Side-chain preferences of a minibinder against TsaE

The target was TsaE from Bacteroidota, a protein involved in making the tRNA modification threonylcarbamoyladenosine. Its binding site comprised helices and neighbouring loops, where hydrophobic side chains lay among acidic ones. All structures and binding effects described here were inferred by computation, not observed in experiments.

Target sequence: MKTFKQISLQEMPLVAKEILALFPTAKVFLLQGNLGAGKTTLTQNFCKLLNVIDTAASPTYSIVNEYKTAQGNSVFHLDLYRLKNVEEALNAGVEEVLFSGCYCFVEWFEIAEDLLPENCAIIEIEKAESDTRNIVVRSF

Starting binder sequence: PPRSREELRAVLPPEYRRSLDEFVAIARGIREGTLKESTAAAIKRAAIAFYLILLHMKEQGLLEYALDLAILAQAHGFDSSRQIRRLERRLAQ

Predicted complex (target, then binder):
């Protein structure tokens, strides 16, 4: 378990880099936090670190979002907020993506937690003072 | 030893009792080759039933019951090894 206290926006890239270094074999990262806590901002920092070349796509409410890196690999962002149950997750192809071997950053994962592969990391983000964040990362 | 099917059933609301009965019936039908649907379709239906009950038990704070359910599923031939290991880690804390 690692705790990052009172992290500013400017510090987020370094925190994201450290999280990847702490979990070098993990591919699935679970983002937990309230709306507006910074899950999307942290995801954008991970995408930058992984050399994603196309993050300019319009915001969509797609459950599964696929991005390409400069190396030609895929990075997935999963937003499970709209799912009603695990059946909808299965029908949307969530399990196949989670087992793809590609990096996956998953928001609102709880409805599909039983679909998760081994060796996931969880990142808990909450607001703190003065537009900072407290971040806890651990094995899931 | 793990709780029996009847003990697990007793702590569930009616809709989840039906899901448990369905899971066991599907798992038996797969083993015995008696289902009218394909094996892949039967496995998907069984998985949905299992995951619905498991999530309910965890939401209710019934982690030891959830572990016993996952062990029951494994005894019926459903691969629940990931769920068992994850539940064991949570219970060890």
């Amino acid at each position: 378990m690692k705790t990052f206290k009172q992290i500013s926006l400017q510090e987020m890239p370094l925190v994201a880099k450290e999280i990847l270094a702490l979990f070098p074999t993990a591919k699935v990262f679970l983002l937990q936090g309230n709306l507006g806590a910074g899950k999307t901002t942290l995801t954008q920092n991970f995408c930058k670190l992984l050399n994603v070349i196309d993050t300019a796509a319009s915001p969509t409410y797609s459950i599964v979002n696929e991005y390409k890196t400069a190396q030609g690999n895929s990075v997935f962002h999963l937003d499970l907020y709209r799912l009603k149950n695990v059946e909808e997750a299965l029908n949307a192809g969530v399990e196949e993506v989670l087992f793809s071997g590609c990096y996956c950053f998953v928001e609102w994962f709880e409805i599909a937690e039983d679909l998760l592969p081994e060796n996931c990391a969880i990142i808990e983000i909450e607001k703190a003072e003065s537009d900072t964040r407290n971040i806890v990362v651990r094995s899931f | 030893p793990p709780r029996s099917r009847e003990e697990l059933r007793a702590v569930l609301p009616p809709e989840y009792r039906r899901s448990l009965d369905e899971f066991v019936a599907i798992a038996r039908g797969i083993r015995e080759g008696t289902l009218k649907e394909s094996t892949a379709a039967a496995i998907k239906r069984a998985a949905i039933a299992f995951y619905l009950i498991l999530l309910h038990m965890k939401e209710q704070g019934l982690l030891e019951y959830a572990l016993d359910l996952a062990i029951l599923a494994q005894a019926h031939g459903f691969d629940s090894s990931r769920q068992i290991r994850r539940l064991e880690r949570r219970l060890a804390q």

The 93-residue binder used its third helix to meet target residues around Val86, Leu90 and Asp114, and its fifth to meet target Phe99 and the stretch from Glu113 to Glu118. Each variant was built from, and compared with, the running best, initially this design.

The first variant paired Gln83→Asn with Arg90→Lys. Gln83 had packed against target Asp114 and hydrogen-bonded to its backbone, while Arg90 formed a salt bridge with target Glu113. The result was a far poorer predicted binder, with no reliable placement on the target. Both mutations preserved chemistry while shortening reach, but their effects could not be separated.

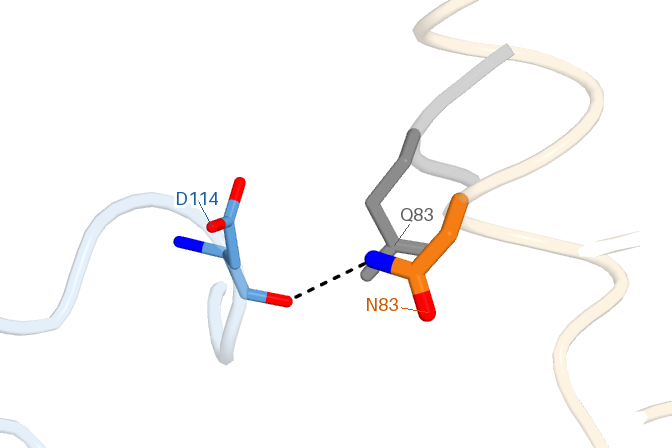
Gln83→Asn beside target Asp114, with the old side chain gray, the new one orange and target residues blue. Each close-up shows one of several predicted models, with close polar atoms joined by dashes; the text follows the consensus of the predictions, so the two can differ.

Ile48→Ser and Leu52→Phe altered the third helix, where Ile48 had rested against target Glu87 and Leu90, and Leu52 against target Val86. This was a much poorer predicted binder, and its position was uncertain. Serine may have given up hydrophobic contact, or phenylalanine may have crowded the interface.

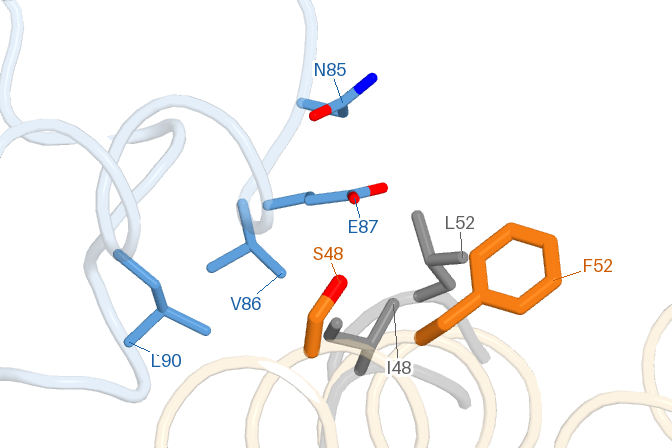
Ile48→Ser and Leu52→Phe with target Val86, Glu87 and Leu90.

Next came Arg82→Trp and Arg85→Lys. Arg82 had lain against target Phe99, Pro117 and Glu118 and hydrogen-bonded to the Leu116 backbone; Arg85 had paired with target Glu118. The variant was a far poorer predicted binder, without a dependable arrangement. A rigid indole probably could not replace arginine's flexible stem and charged tip, though the lysine may also have mattered.

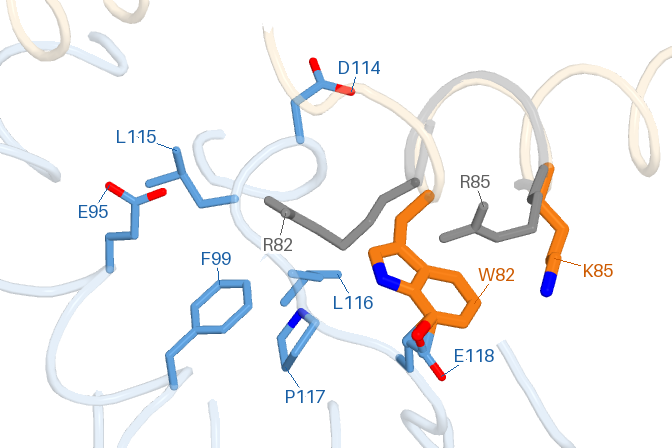
Arg82→Trp and Arg85→Lys with target Phe99 and Leu116 to Glu118.

Lys58→Glu replaced the salt-bridge partner of target Glu113 and Asp114, while Arg82→Asn changed the residue lying on target Phe99. A much poorer predicted binder resulted, with no trustworthy complex. Glutamate would plausibly be repelled by the acidic pair, and asparagine lacked arginine's reach.

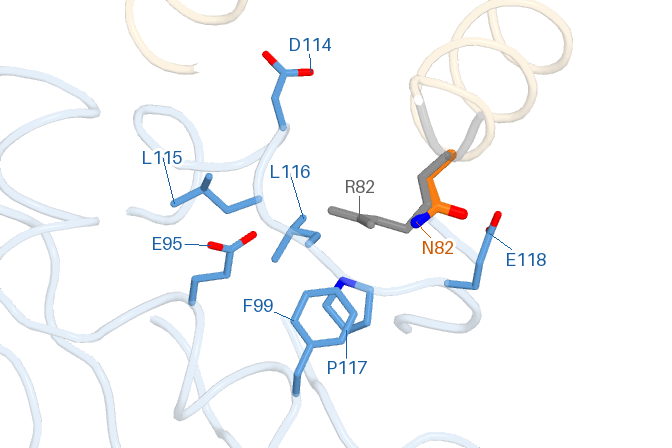
Arg82→Asn near target Phe99 and Glu118, laid onto the earlier design's pose.

Gln83→Asp was combined with Arg86→Tyr. Gln83 had bonded to the target's Asp114 backbone, and Arg86 to its Leu116 and Pro117 backbone while also touching Phe140. This too was a far poorer predicted binder that could not be placed reliably. Backbone carbonyls need hydrogen-bond donors, which aspartate lacks and tyrosine offers only sparingly.

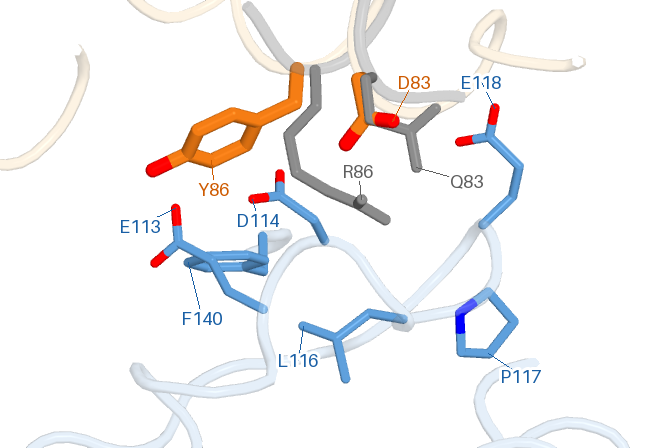
Arg86→Tyr and Gln83→Asp near target Asp114, Leu116 and Pro117, laid onto the earlier design's pose.

Ser19→Arg changed a second-helix residue with no steady target contact, and Leu52→Ser changed the one resting on target Val86. The variant was a better predicted binder and became the running best. Arg19 only grazed target Glu87, and Ser52 only grazed Val86; binder Arg86 lost its packing on target Phe140, and binder Arg90 its bridge to Glu113. These contacts did not explain the gain, although added positive charge may have suited the acidic surface.

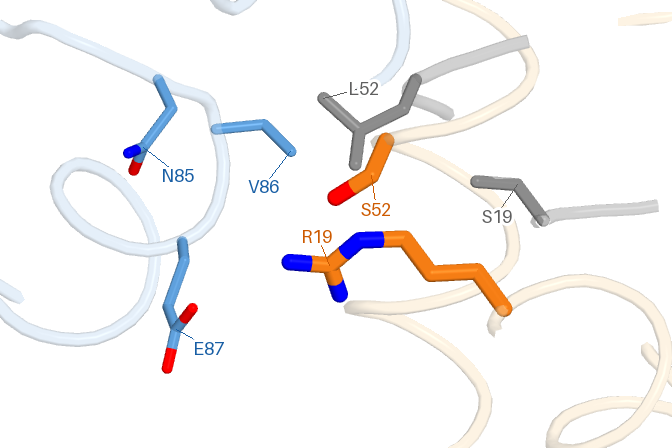
Leu52→Ser and Ser19→Arg with target Val86 and Glu87.

With both mutations retained, Tyr51→Leu and Arg86→Asn were tried. Tyr51 had packed against target Val86, Asp114 and Leu115, and Arg86 had held the target backbone at Leu116 and Pro117. The pair made a far poorer predicted binder. Leu51 no longer packed on Leu115 and Asn86 had no steady contact, suggesting that both were too short. The return of binder Arg90's bridge to target Glu113 did not compensate.

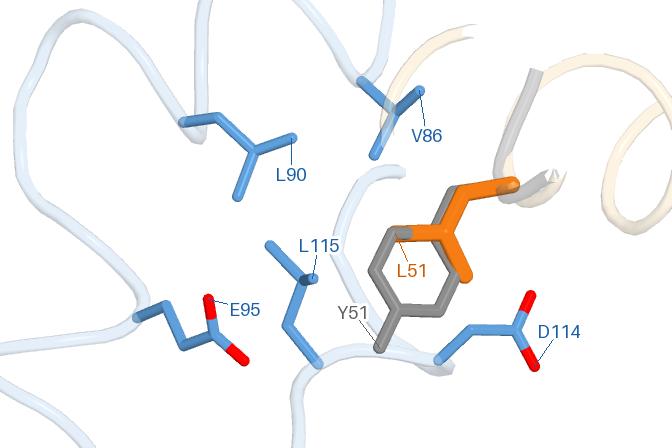
Tyr51→Leu with target Val86, Asp114 and Leu115.

Tyr51→His changed the same packing residue, alongside Arg85→Ile at the salt bridge to target Glu118. Again the variant was a much poorer predicted binder. His51 kept tyrosine's partners, but Ile85 scarcely reached Glu118, and binder Lys44 lost its hydrogen bond to target Asn91. The missing charge pair was a likely cause, though a smaller, more polar ring may also have packed less well.

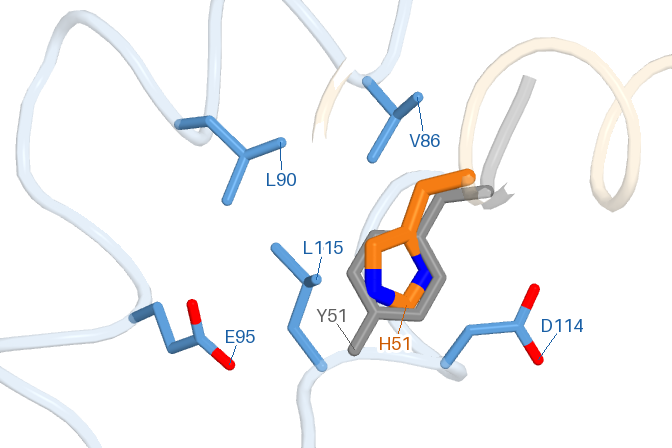
Tyr51→His with target Val86, Asp114 and Leu115.

Arg19→His and Lys58→Tyr replaced a light contact with target Glu87 and the bridges to target Glu113 and Asp114. The outcome was a far poorer predicted binder with an unresolved binding mode. Both mutations removed positive charge facing carboxylates, which probably weakened the modelled attraction.

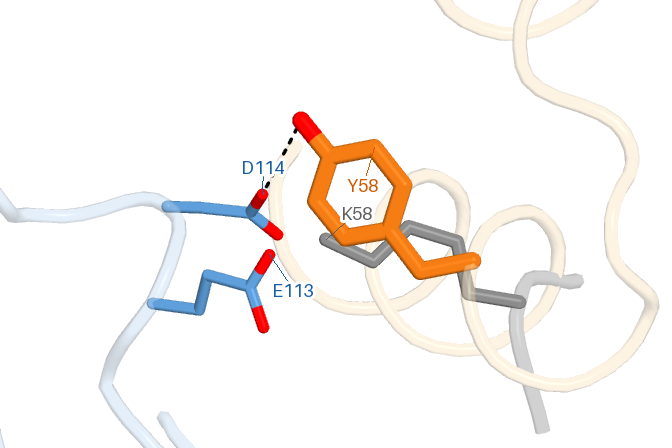
Lys58→Tyr beside target Glu113 and Asp114.

Lys58→Tyr was then coupled with Tyr51→Asp, altering both the bridging lysine and the ring against target Val86 and Leu115. This variant was also a far poorer predicted binder, lacking a convincing fit. Beyond the loss of lysine's charge, aspartate would have put a carboxylate against hydrophobic residues and near target Asp114.

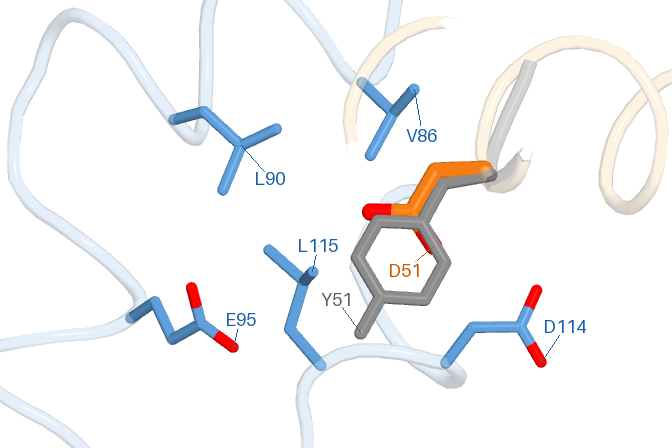
Tyr51→Asp near target Val86, Asp114 and Leu115, laid onto the earlier design's pose.

Arg86→Met and Arg89→Asp concerned the fifth helix, where Arg86 bonded to the target's Leu116 and Pro117 backbone and Arg89 brushed target Phe140. They gave a much poorer predicted binder of uncertain orientation. Methionine offered length without hydrogen-bond donors, and aspartate added negative charge near an acidic region; either could have been costly.

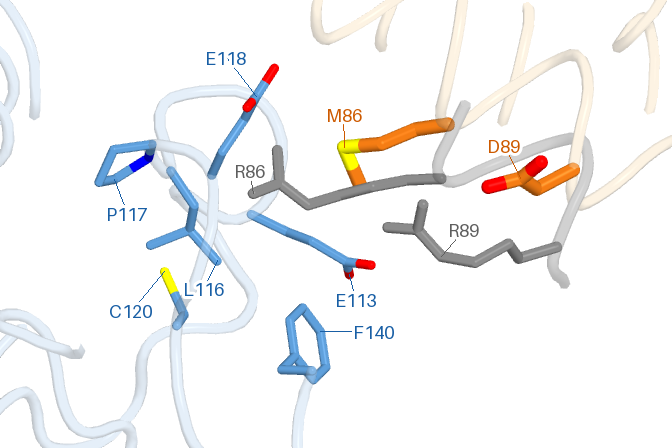
Arg86→Met and Arg89→Asp with target Leu116, Pro117 and Phe140.

Lys58→Asp and Arg82→Glu reversed the charges that had faced target Glu113, Asp114 and Glu118. The design was a far poorer predicted binder, and no credible complex emerged. Repulsion between carboxylates was the simplest interpretation.

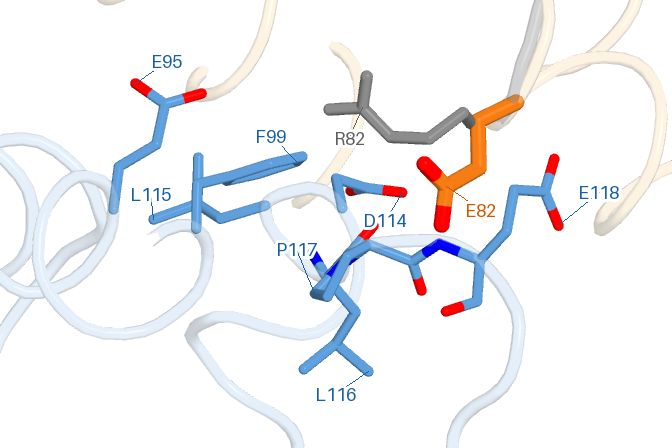
Arg82→Glu near target Phe99 and Glu118, laid onto the earlier design's pose.

Arg19→Ser restored the original residue near target Glu87, while Leu55→Gly removed a side chain that now lightly touched target Glu110, Ile111 and Asp114. This was a poorer predicted binder, by a more moderate margin. Ser19 made no steady contact and Gly55 only skimmed Asp114, although binder Lys44 gained packing on target Asn91. Lost charge or glycine's tendency to loosen helices could have been responsible.

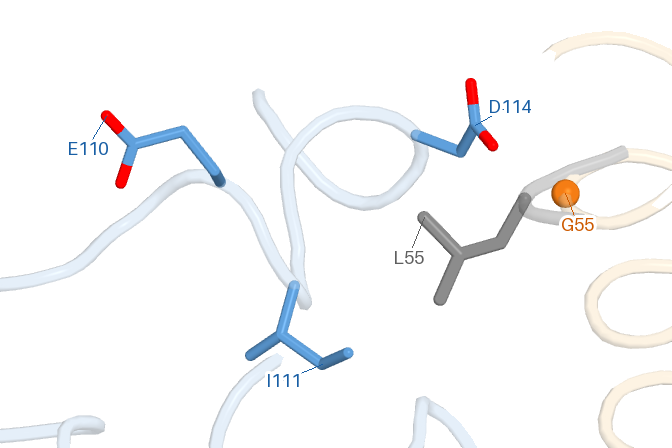
Leu55→Gly with target Glu110, Ile111 and Asp114.

Arg19→Tyr, again near target Glu87, accompanied Arg82→His at the contact with target Phe99 and Leu116 to Glu118. A far poorer predicted binder emerged. Tyr19 found no steady partner. His82 packed on Phe99 and Glu118 and hydrogen-bonded to the latter, but lost Pro117 and the Leu116 backbone, while binder Arg90 regained target Glu113. As with the other replacements at position 82, arginine's length and charge appeared hard to imitate.

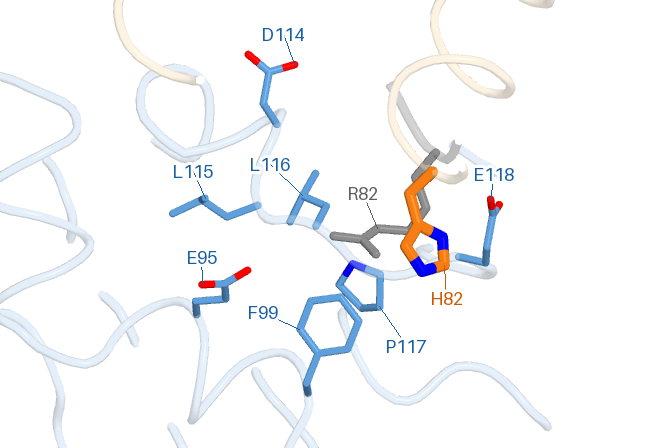
Arg82→His with target Phe99 and Leu116 to Glu118.

Ile48→Val shortened a residue packed on target Glu87, and Leu55→Lys replaced the light contact around target Ile111. Together they produced a much poorer predicted binder. Val48 still packed on Glu87 and Lys55 brushed Glu110 and Ile111, but binder Lys58 lost its bridge to target Glu113. The new lysine may have disturbed its neighbour, though these modest changes hardly explained so large a decline.

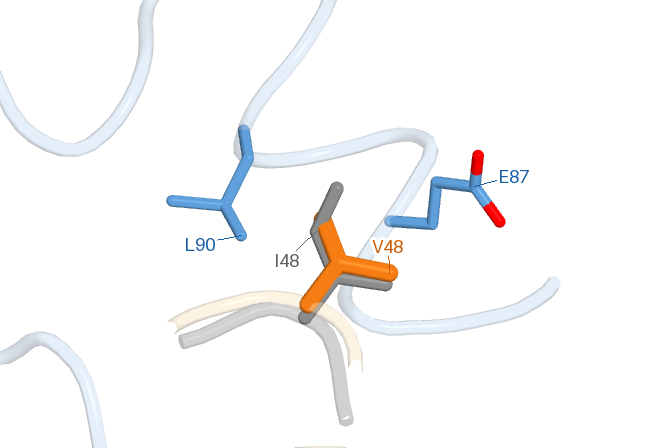
Ile48→Val with target Glu87 and Leu90.

Thr39→Ile changed a third-helix residue without steady target contact, and Gln83→Asn revisited the residue that packed on target Asp114 and bonded to its backbone. The variant was a better predicted binder and became the running best. Ile39 remained out of steady contact, while Asn83 kept the hydrogen bond without the packing. Binder Arg19 now bridged to target Glu87 and binder Lys58 packed on Asp114, although binder Lys44 lost its bond to target Asn91. The shorter amide may have let the helices settle differently, but neither mutation was tested alone. Its poor showing in the first variant had involved another partner mutation and background.

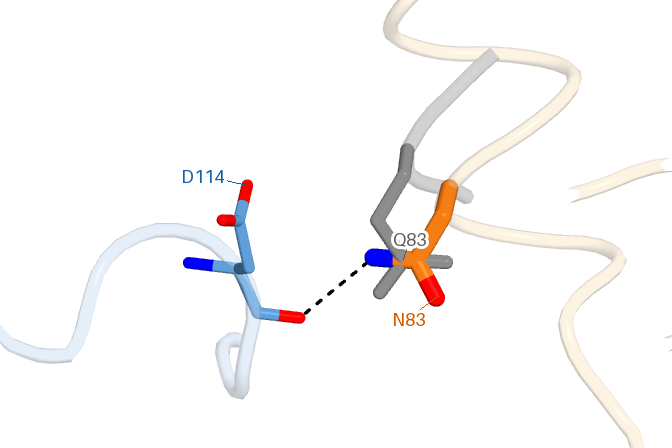
Gln83→Asn beside target Asp114.

This variant was the best overall, carrying Ser19→Arg, Thr39→Ile, Leu52→Ser and Gln83→Asn. It was a far better predicted binder than the start, with a confidently modelled interface.

Final binder sequence: PPRSREELRAVLPPEYRRRLDEFVAIARGIREGTLKESIAAAIKRAAIAFYSILLHMKEQGLLEYALDLAILAQAHGFDSSRNIRRLERRLAQ

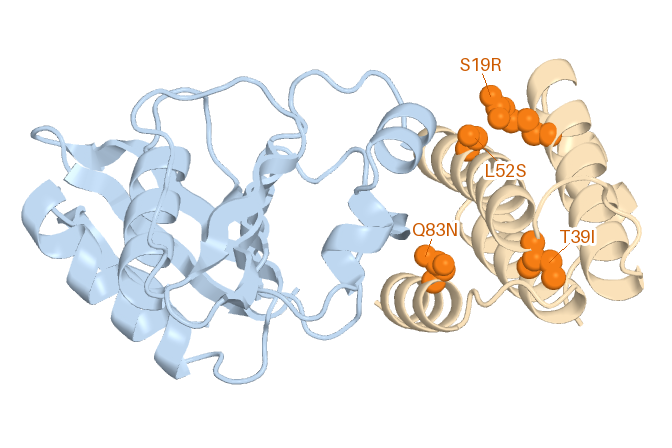
The final complex, with the target pale blue, the binder pale orange and side chains differing from the start as orange spheres.

Although paired mutations left individual contributions uncertain, the predictions favored positive charge opposite the target's acids: binder Arg19 at Glu87, Lys58 at Asp114 and Arg85 at Glu118. They favored long arginines at binder position 82, lying across target Phe99, Pro117 and Glu118, and at 86, donating hydrogen bonds to the target's Leu116 and Pro117 backbone. A neutral amide at binder position 83 suited the Asp114 backbone. The packing came from binder Tyr51 against target Val86, Asp114 and Leu115, and Ile48 against Glu87 and Leu90, supported by binder Leu54 on Asp114 and Lys44 on Leu90. A small serine was accommodated at binder position 52, and the bridge from binder Arg90 appeared dispensable. The predictions argued against acidic residues facing this site, against shrinking binder positions 48 and 51, and against exchanging the central basic residues for aromatic or shorter side chains.